Engineer: The target is threonylcarbamoyl-AMP synthase from Bacteroidales: MIIKAYNNELRPNDINKIVACLEKGGIIIYPTDSVYAFGCHPNQRDAIERICRLREKDLKRPLLSLVCSDIAQAREYTLFNDQTFKLMHSCLPGPYTFILEGSNHLPKSFKERKTVGIRIPNHRVPNLITQSLGMPMMTASLRVPDTDDIEYMTHPELIHERYGGVEILIDGGIGGTIPSTIIDCTGDEPVLVRKGLGDIEL

The starting minibinder is: SFKAEVIAAVRARFRGPDDEQEYFVNQIGEYAEVIDQLIERHARGSKSPEAEEYFRRKVAIYLRAVELTIGDLEEAAQ

Where do they meet?

Analyst: The binder's second and third helices cover a largely acidic patch of the target, including Asp149, Glu151, Glu157, Glu161 and Asp171, along with Lys4, Tyr6, His155 and Leu158. Every structure and outcome here is computed rather than measured.

Engineer: What does the binder replacement Gln27→Arg do to affinity?

Analyst: It raises predicted affinity greatly. On the second helix, Gln27 only grazes the target's Lys4 and Glu157. Arginine forms salt bridges with the target's Glu157 and Asp171, so a long, positive side chain appears to suit this spot. This becomes the template, the best design so far, on which we build.

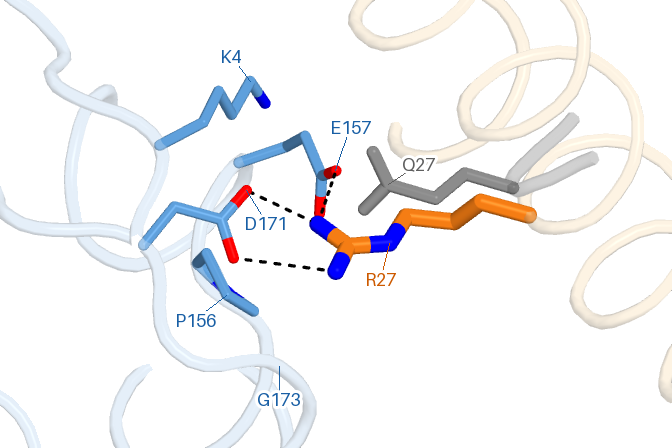
Gln27→Arg near the target's Glu157 and Asp171, with the old side chain gray, the new one orange and target residues blue. Only one of the repeated predictions is pictured each time, with dashes for its possible hydrogen bonds; a bond that most other predictions lack is treated as absent in the text.

Engineer: Is the variant with Arg57→Lys and Ile61→Ala a stronger binder?

Analyst: No, it's predicted to be much weaker. On the third helix, Arg57 pairs with the target's Asp149, while Ile61 rests against its Asp149, Glu151 and Tyr152. The variant has no reliable placement. Lysine keeps the charge, so alanine's lost bulk is the likelier cause, though neither is tested alone.

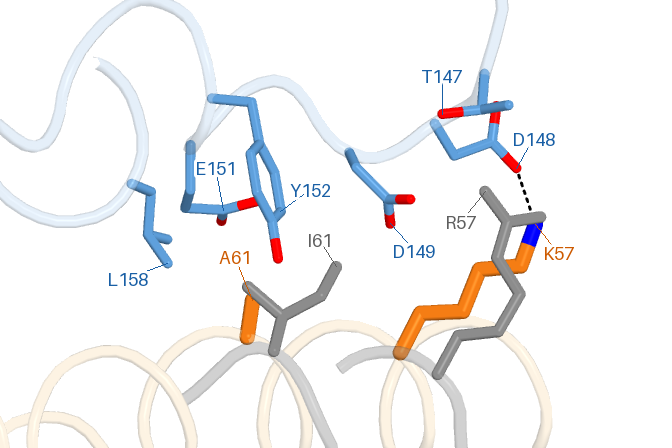
Arg57→Lys and Ile61→Ala beside the target's Asp149, Glu151 and Tyr152.

Engineer: True or false: Ala65→Phe with Leu68→Asp would cost some binding.

Analyst: True, much of the predicted binding is lost. Also on the third helix, Ala65 sits against the target's Leu158, and Leu68 against its Glu157 and Glu161. No dependable pose emerges. Phenylalanine may crowd a tight spot, and aspartate may repel those glutamates.

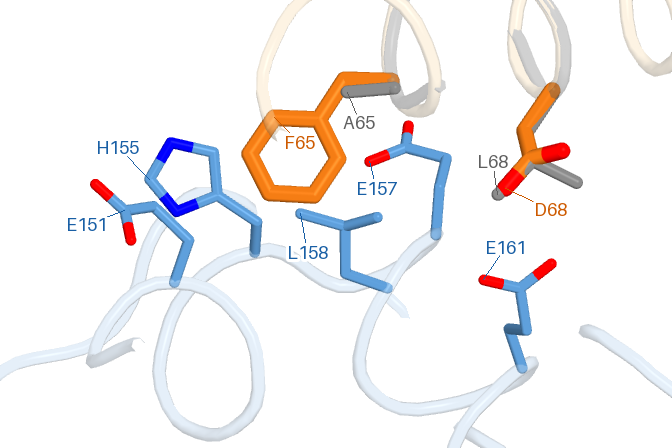
Ala65→Phe and Leu68→Asp, overlaid on the template's pose, near the target's Glu157, Leu158 and Glu161.

Engineer: True or false: relative to the template, Arg27→Lys would favor binding.

Analyst: False; predicted binding is essentially unaffected. Lysine keeps both salt bridges, to the target's Glu157 and Asp171, suggesting that charge and reach are what count. The template keeps arginine.

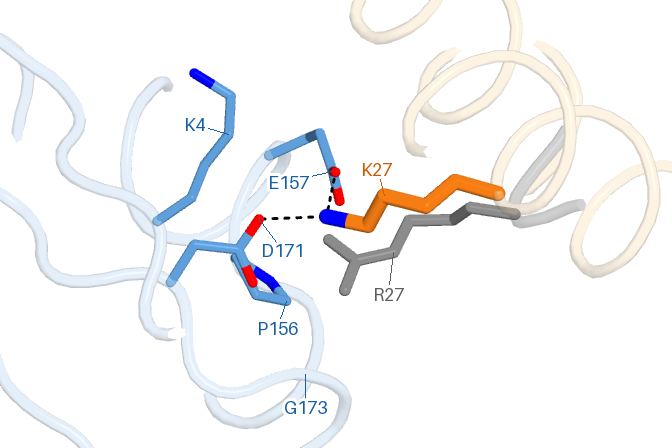
Arg27→Lys beside the target's Glu157 and Asp171.

Engineer: Arg27→Ser: good idea or bad idea for binding?

Analyst: Bad idea by the prediction; binding drops sharply. Short, neutral serine hydrogen-bonds to the target's Lys4 but gives up both salt bridges, apparently a poor trade. The binder's Arg64 also stops packing against the target's Glu161.

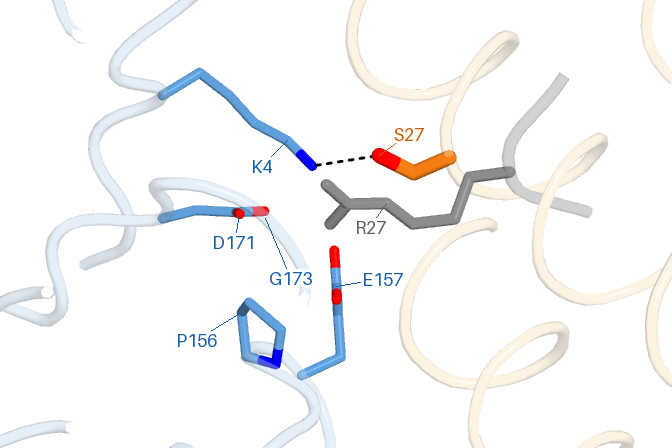
Arg27→Ser near the target's Lys4, Glu157 and Asp171.

Engineer: What do Asp19→Gln and Asp72→Gln do to affinity?

Analyst: They raise it in the model. Asp19, on the second helix, has no lasting contact, while Gln19 brushes the target's Tyr6. Asp72, on the third, pairs with the target's Lys4 but lies near its like-charged Glu157; Gln72 touches both only lightly. Shedding negative charge near an acidic surface plausibly outweighs the lost bridge, though this round can't divide the credit. Both join the template.

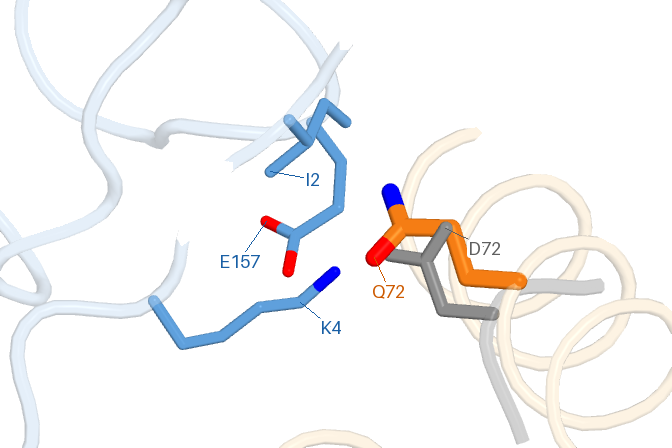
Asp72→Gln near the target's Ile2, Lys4 and Glu157.

Engineer: Is the variant with Arg57→Leu and Ala65→Phe a stronger binder?

Analyst: No, it's expected to be far weaker, and its position on the target is uncertain. Leucine cannot keep Arg57's salt bridge to the target's Asp149. Phenylalanine at 65 now features in two large losses, hinting at little room beside the target's Leu158.

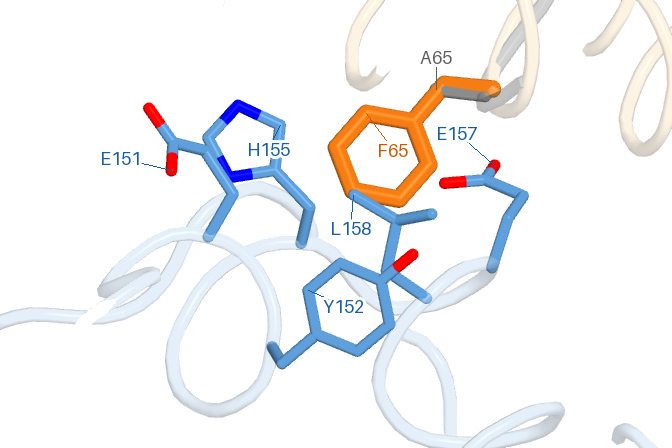
Ala65→Phe, overlaid on the template's pose, near the target's His155 and Leu158.

Engineer: True or false: Glu20→Asp with Arg27→Gly would cost some binding.

Analyst: True, the predicted loss is large. Glu20, on the second helix, skims the target's Lys4 and Tyr6, and Asp20 hydrogen-bonds to that tyrosine. But glycine drops both of Arg27's bridges, probably the main cost, and may loosen the helix. The binder's Tyr23 also loses its hydrogen bond to the target's Asp171.

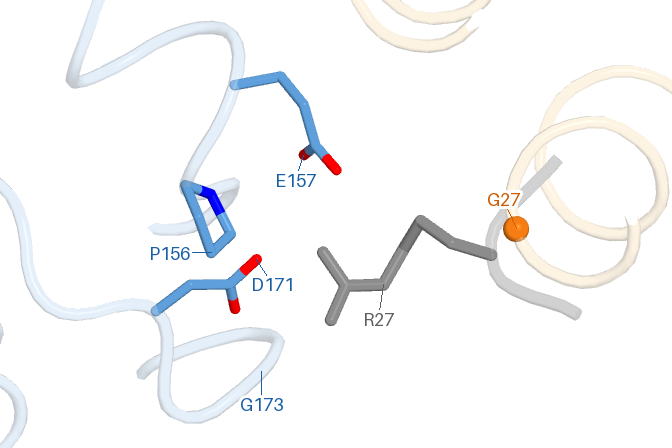
Arg27→Gly near the target's Glu157 and Asp171.

Engineer: True or false: relative to the template, Ile28→Val would favor binding.

Analyst: False; computed binding stays about level. Neither side chain at this second-helix position keeps contact with the target. The binder's Gln72 gains a hydrogen bond to the target's Lys4, without evident benefit. Ile28 stays.

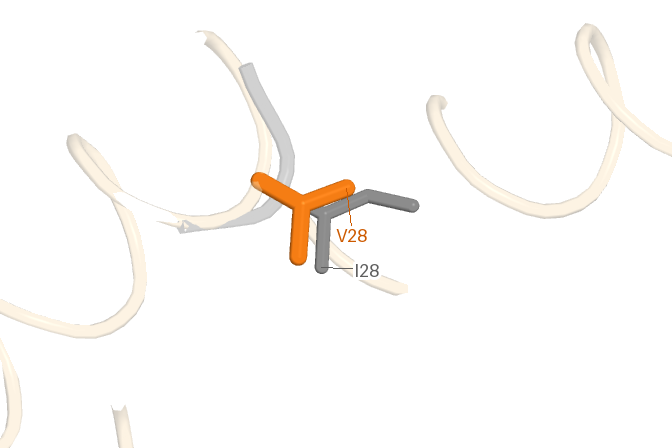
Ile28→Val, with no target residue close enough to draw.

Engineer: Ile61→Gln with Tyr62→Met: good idea or bad?

Analyst: Bad, going by the model; binding falls steeply. The binder's Tyr62 lies against the target's Glu151 and His155, hydrogen-bonding to the histidine. Methionine lacks its ring and hydroxyl, while glutamine makes the snug position 61 polar. Either could explain why this variant finds no convincing pose.

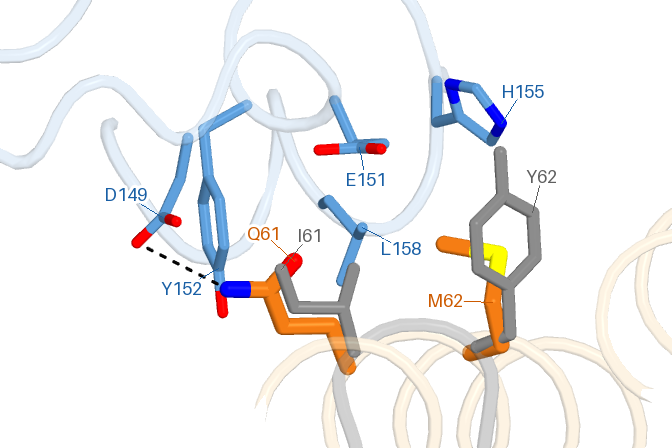
Ile61→Gln and Tyr62→Met near the target's Glu151, Tyr152 and His155.

Engineer: What do Phe24→Leu and Val66→Ile do to affinity?

Analyst: They raise predicted affinity. Leu24, on the second helix, lies against the target's Lys4 as phenylalanine did, and position 66, on the third, has no stable target contact either way. The binder's Glu20 now packs and forms a salt bridge with that lysine, and Gln72 hydrogen-bonds to it. Smaller leucine may give them room, or isoleucine may adjust the binder's own packing. Both enter the template.

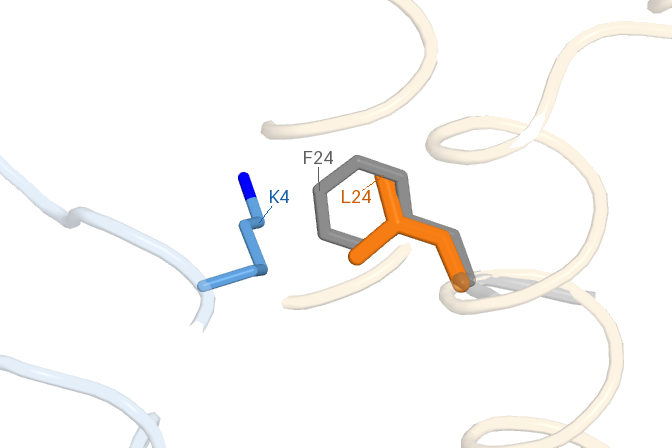
Phe24→Leu beside the target's Lys4.

Engineer: Is the variant with Arg27→Gly and Ala65→Lys a stronger binder?

Analyst: No, it's modelled as much weaker, with no trustworthy pose. Glycine again removes the bridges to the target's Glu157 and Asp171. Lysine may be too large beside the target's Leu158, but losing Arg27 could account for the result alone.

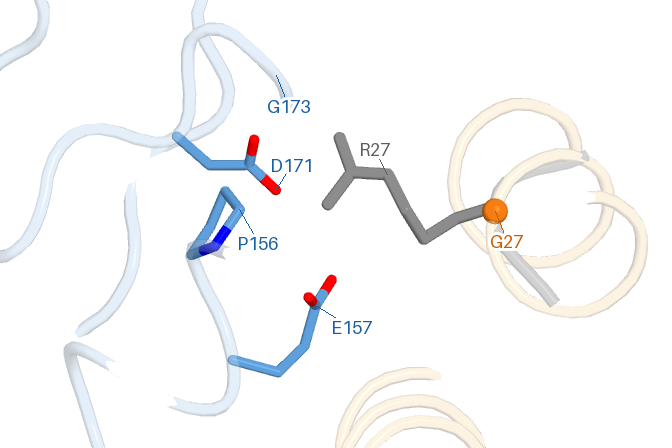
Arg27→Gly, overlaid on the template's pose, near the target's Glu157 and Asp171.

Engineer: True or false: Ile28→Val with Val34→Thr would cost some binding.

Analyst: False; predicted binding is retained. Neither second-helix position holds a target contact before or after. The binder's Tyr62 adds a hydrogen bond to the target's Glu151 with no clear payoff, so the template stands.

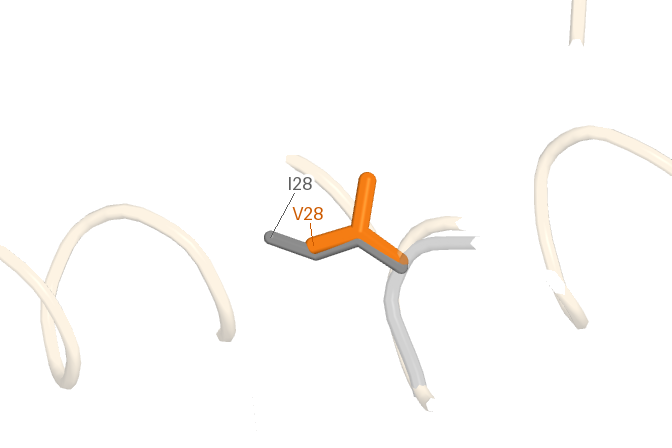
Ile28→Val, with no target residue within drawing range.

Engineer: True or false: relative to the template, Glu20→Gln with Arg27→Val would favor binding.

Analyst: False; they're predicted to disfavor it heavily, leaving the pose unresolved. Neutral glutamine cannot form a salt bridge with the target's Lys4, nor valine with its Glu157 and Asp171. The pair presumably removes charge pairing at both spots.

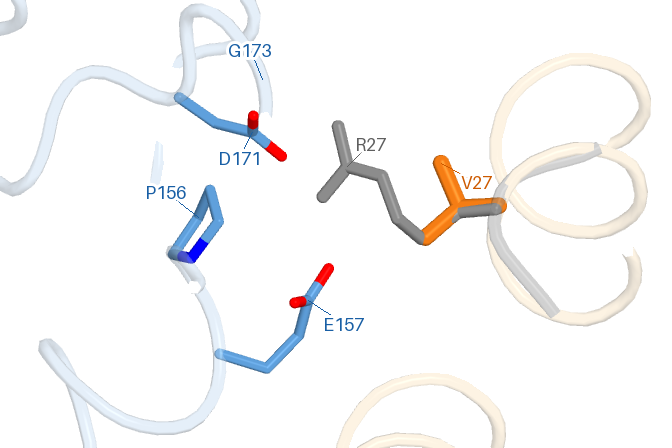
Arg27→Val, overlaid on the template's pose, near the target's Glu157 and Asp171.

Engineer: Arg57→Gln with Thr69→Asn: good idea or bad?

Analyst: Neither, really; expected binding holds steady. Gln57 loses the bridge to the target's Asp149. On the third helix, Thr69 scarcely reaches the target's Glu157, whereas Asn69 packs against it and forms a hydrogen bond. Ala65 also meets that glutamate, while the binder's Arg27, Tyr31 and Arg64 each lose some packing. Either gains offset losses, or the Arg57 bridge matters little. The template is unchanged.

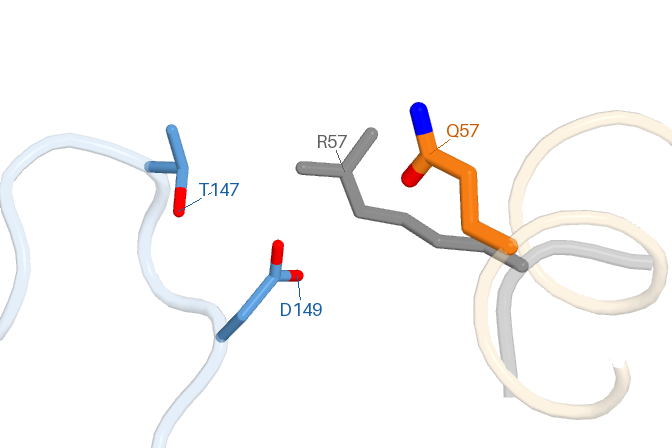
Arg57→Gln near the target's Thr147 and Asp149.

Engineer: What do Glu20→Gln and Arg27→Gly do to affinity?

Analyst: They lower it sharply in the prediction. Gln20 leaves the target's Lys4 and only grazes its Tyr6, while Gly27 keeps no contact. The binder's Gln19 and Tyr31 lose packing, and Tyr62 loses its hydrogen bond to the target's His155. The missing salt bridges likely unsettle the wider interface.

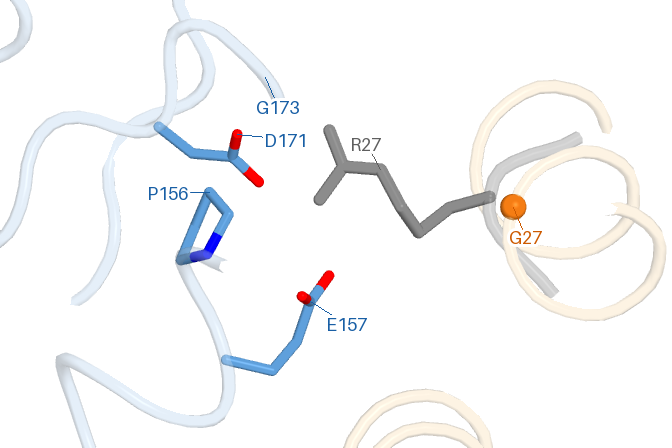
Arg27→Gly beside the target's Pro156, Glu157 and Asp171.

Engineer: Which design comes out best overall?

Analyst: The template carrying Asp19→Gln, Phe24→Leu, Gln27→Arg, Val66→Ile and Asp72→Gln. It is predicted to bind far better than the start, with a confidently modelled interface: SFKAEVIAAVRARFRGPDQEQEYLVNRIGEYAEVIDQLIERHARGSKSPEAEEYFRRKVAIYLRAIELTIGQLEEAAQ

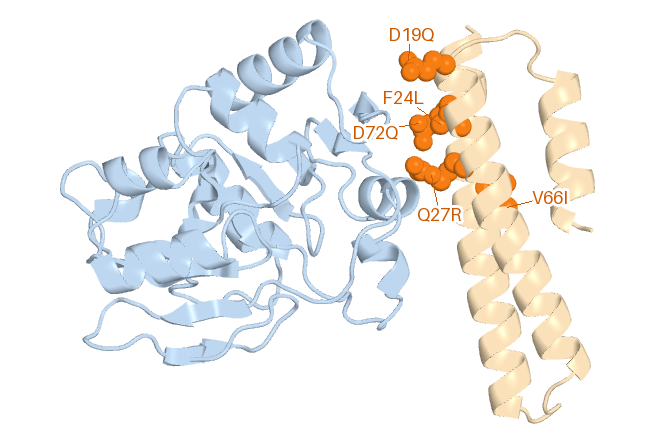
The final complex, target pale blue and binder pale orange, with side chains that differ from the start as orange spheres.

Engineer: So what does this target want from a binder?

Analyst: The predictions most clearly favor arginine or lysine at binder position 27, bridging the target's Glu157 and Asp171. Around the target's Lys4 and Tyr6, they favor the combination of Gln19, Glu20, Tyr23, Leu24 and a neutral Gln72.

The binder's Tyr31 and Tyr62 supply rings and hydrogen bonds around the target's His155 and Glu157, while Lys58 and Arg64 pair with its Glu151 and Glu161. None of these four is varied alone. Paired replacements suggest keeping hydrophobic bulk at 61 and 68 and a small residue at 65. Positions 28 and 34 tolerate conservative changes, and 57 accepts glutamine, at least alongside Asn69.

The predictions argue against short or neutral residues at 27 and, more tentatively, against large ones at 65 or acidic ones at 68 and 72, next to the target's glutamates.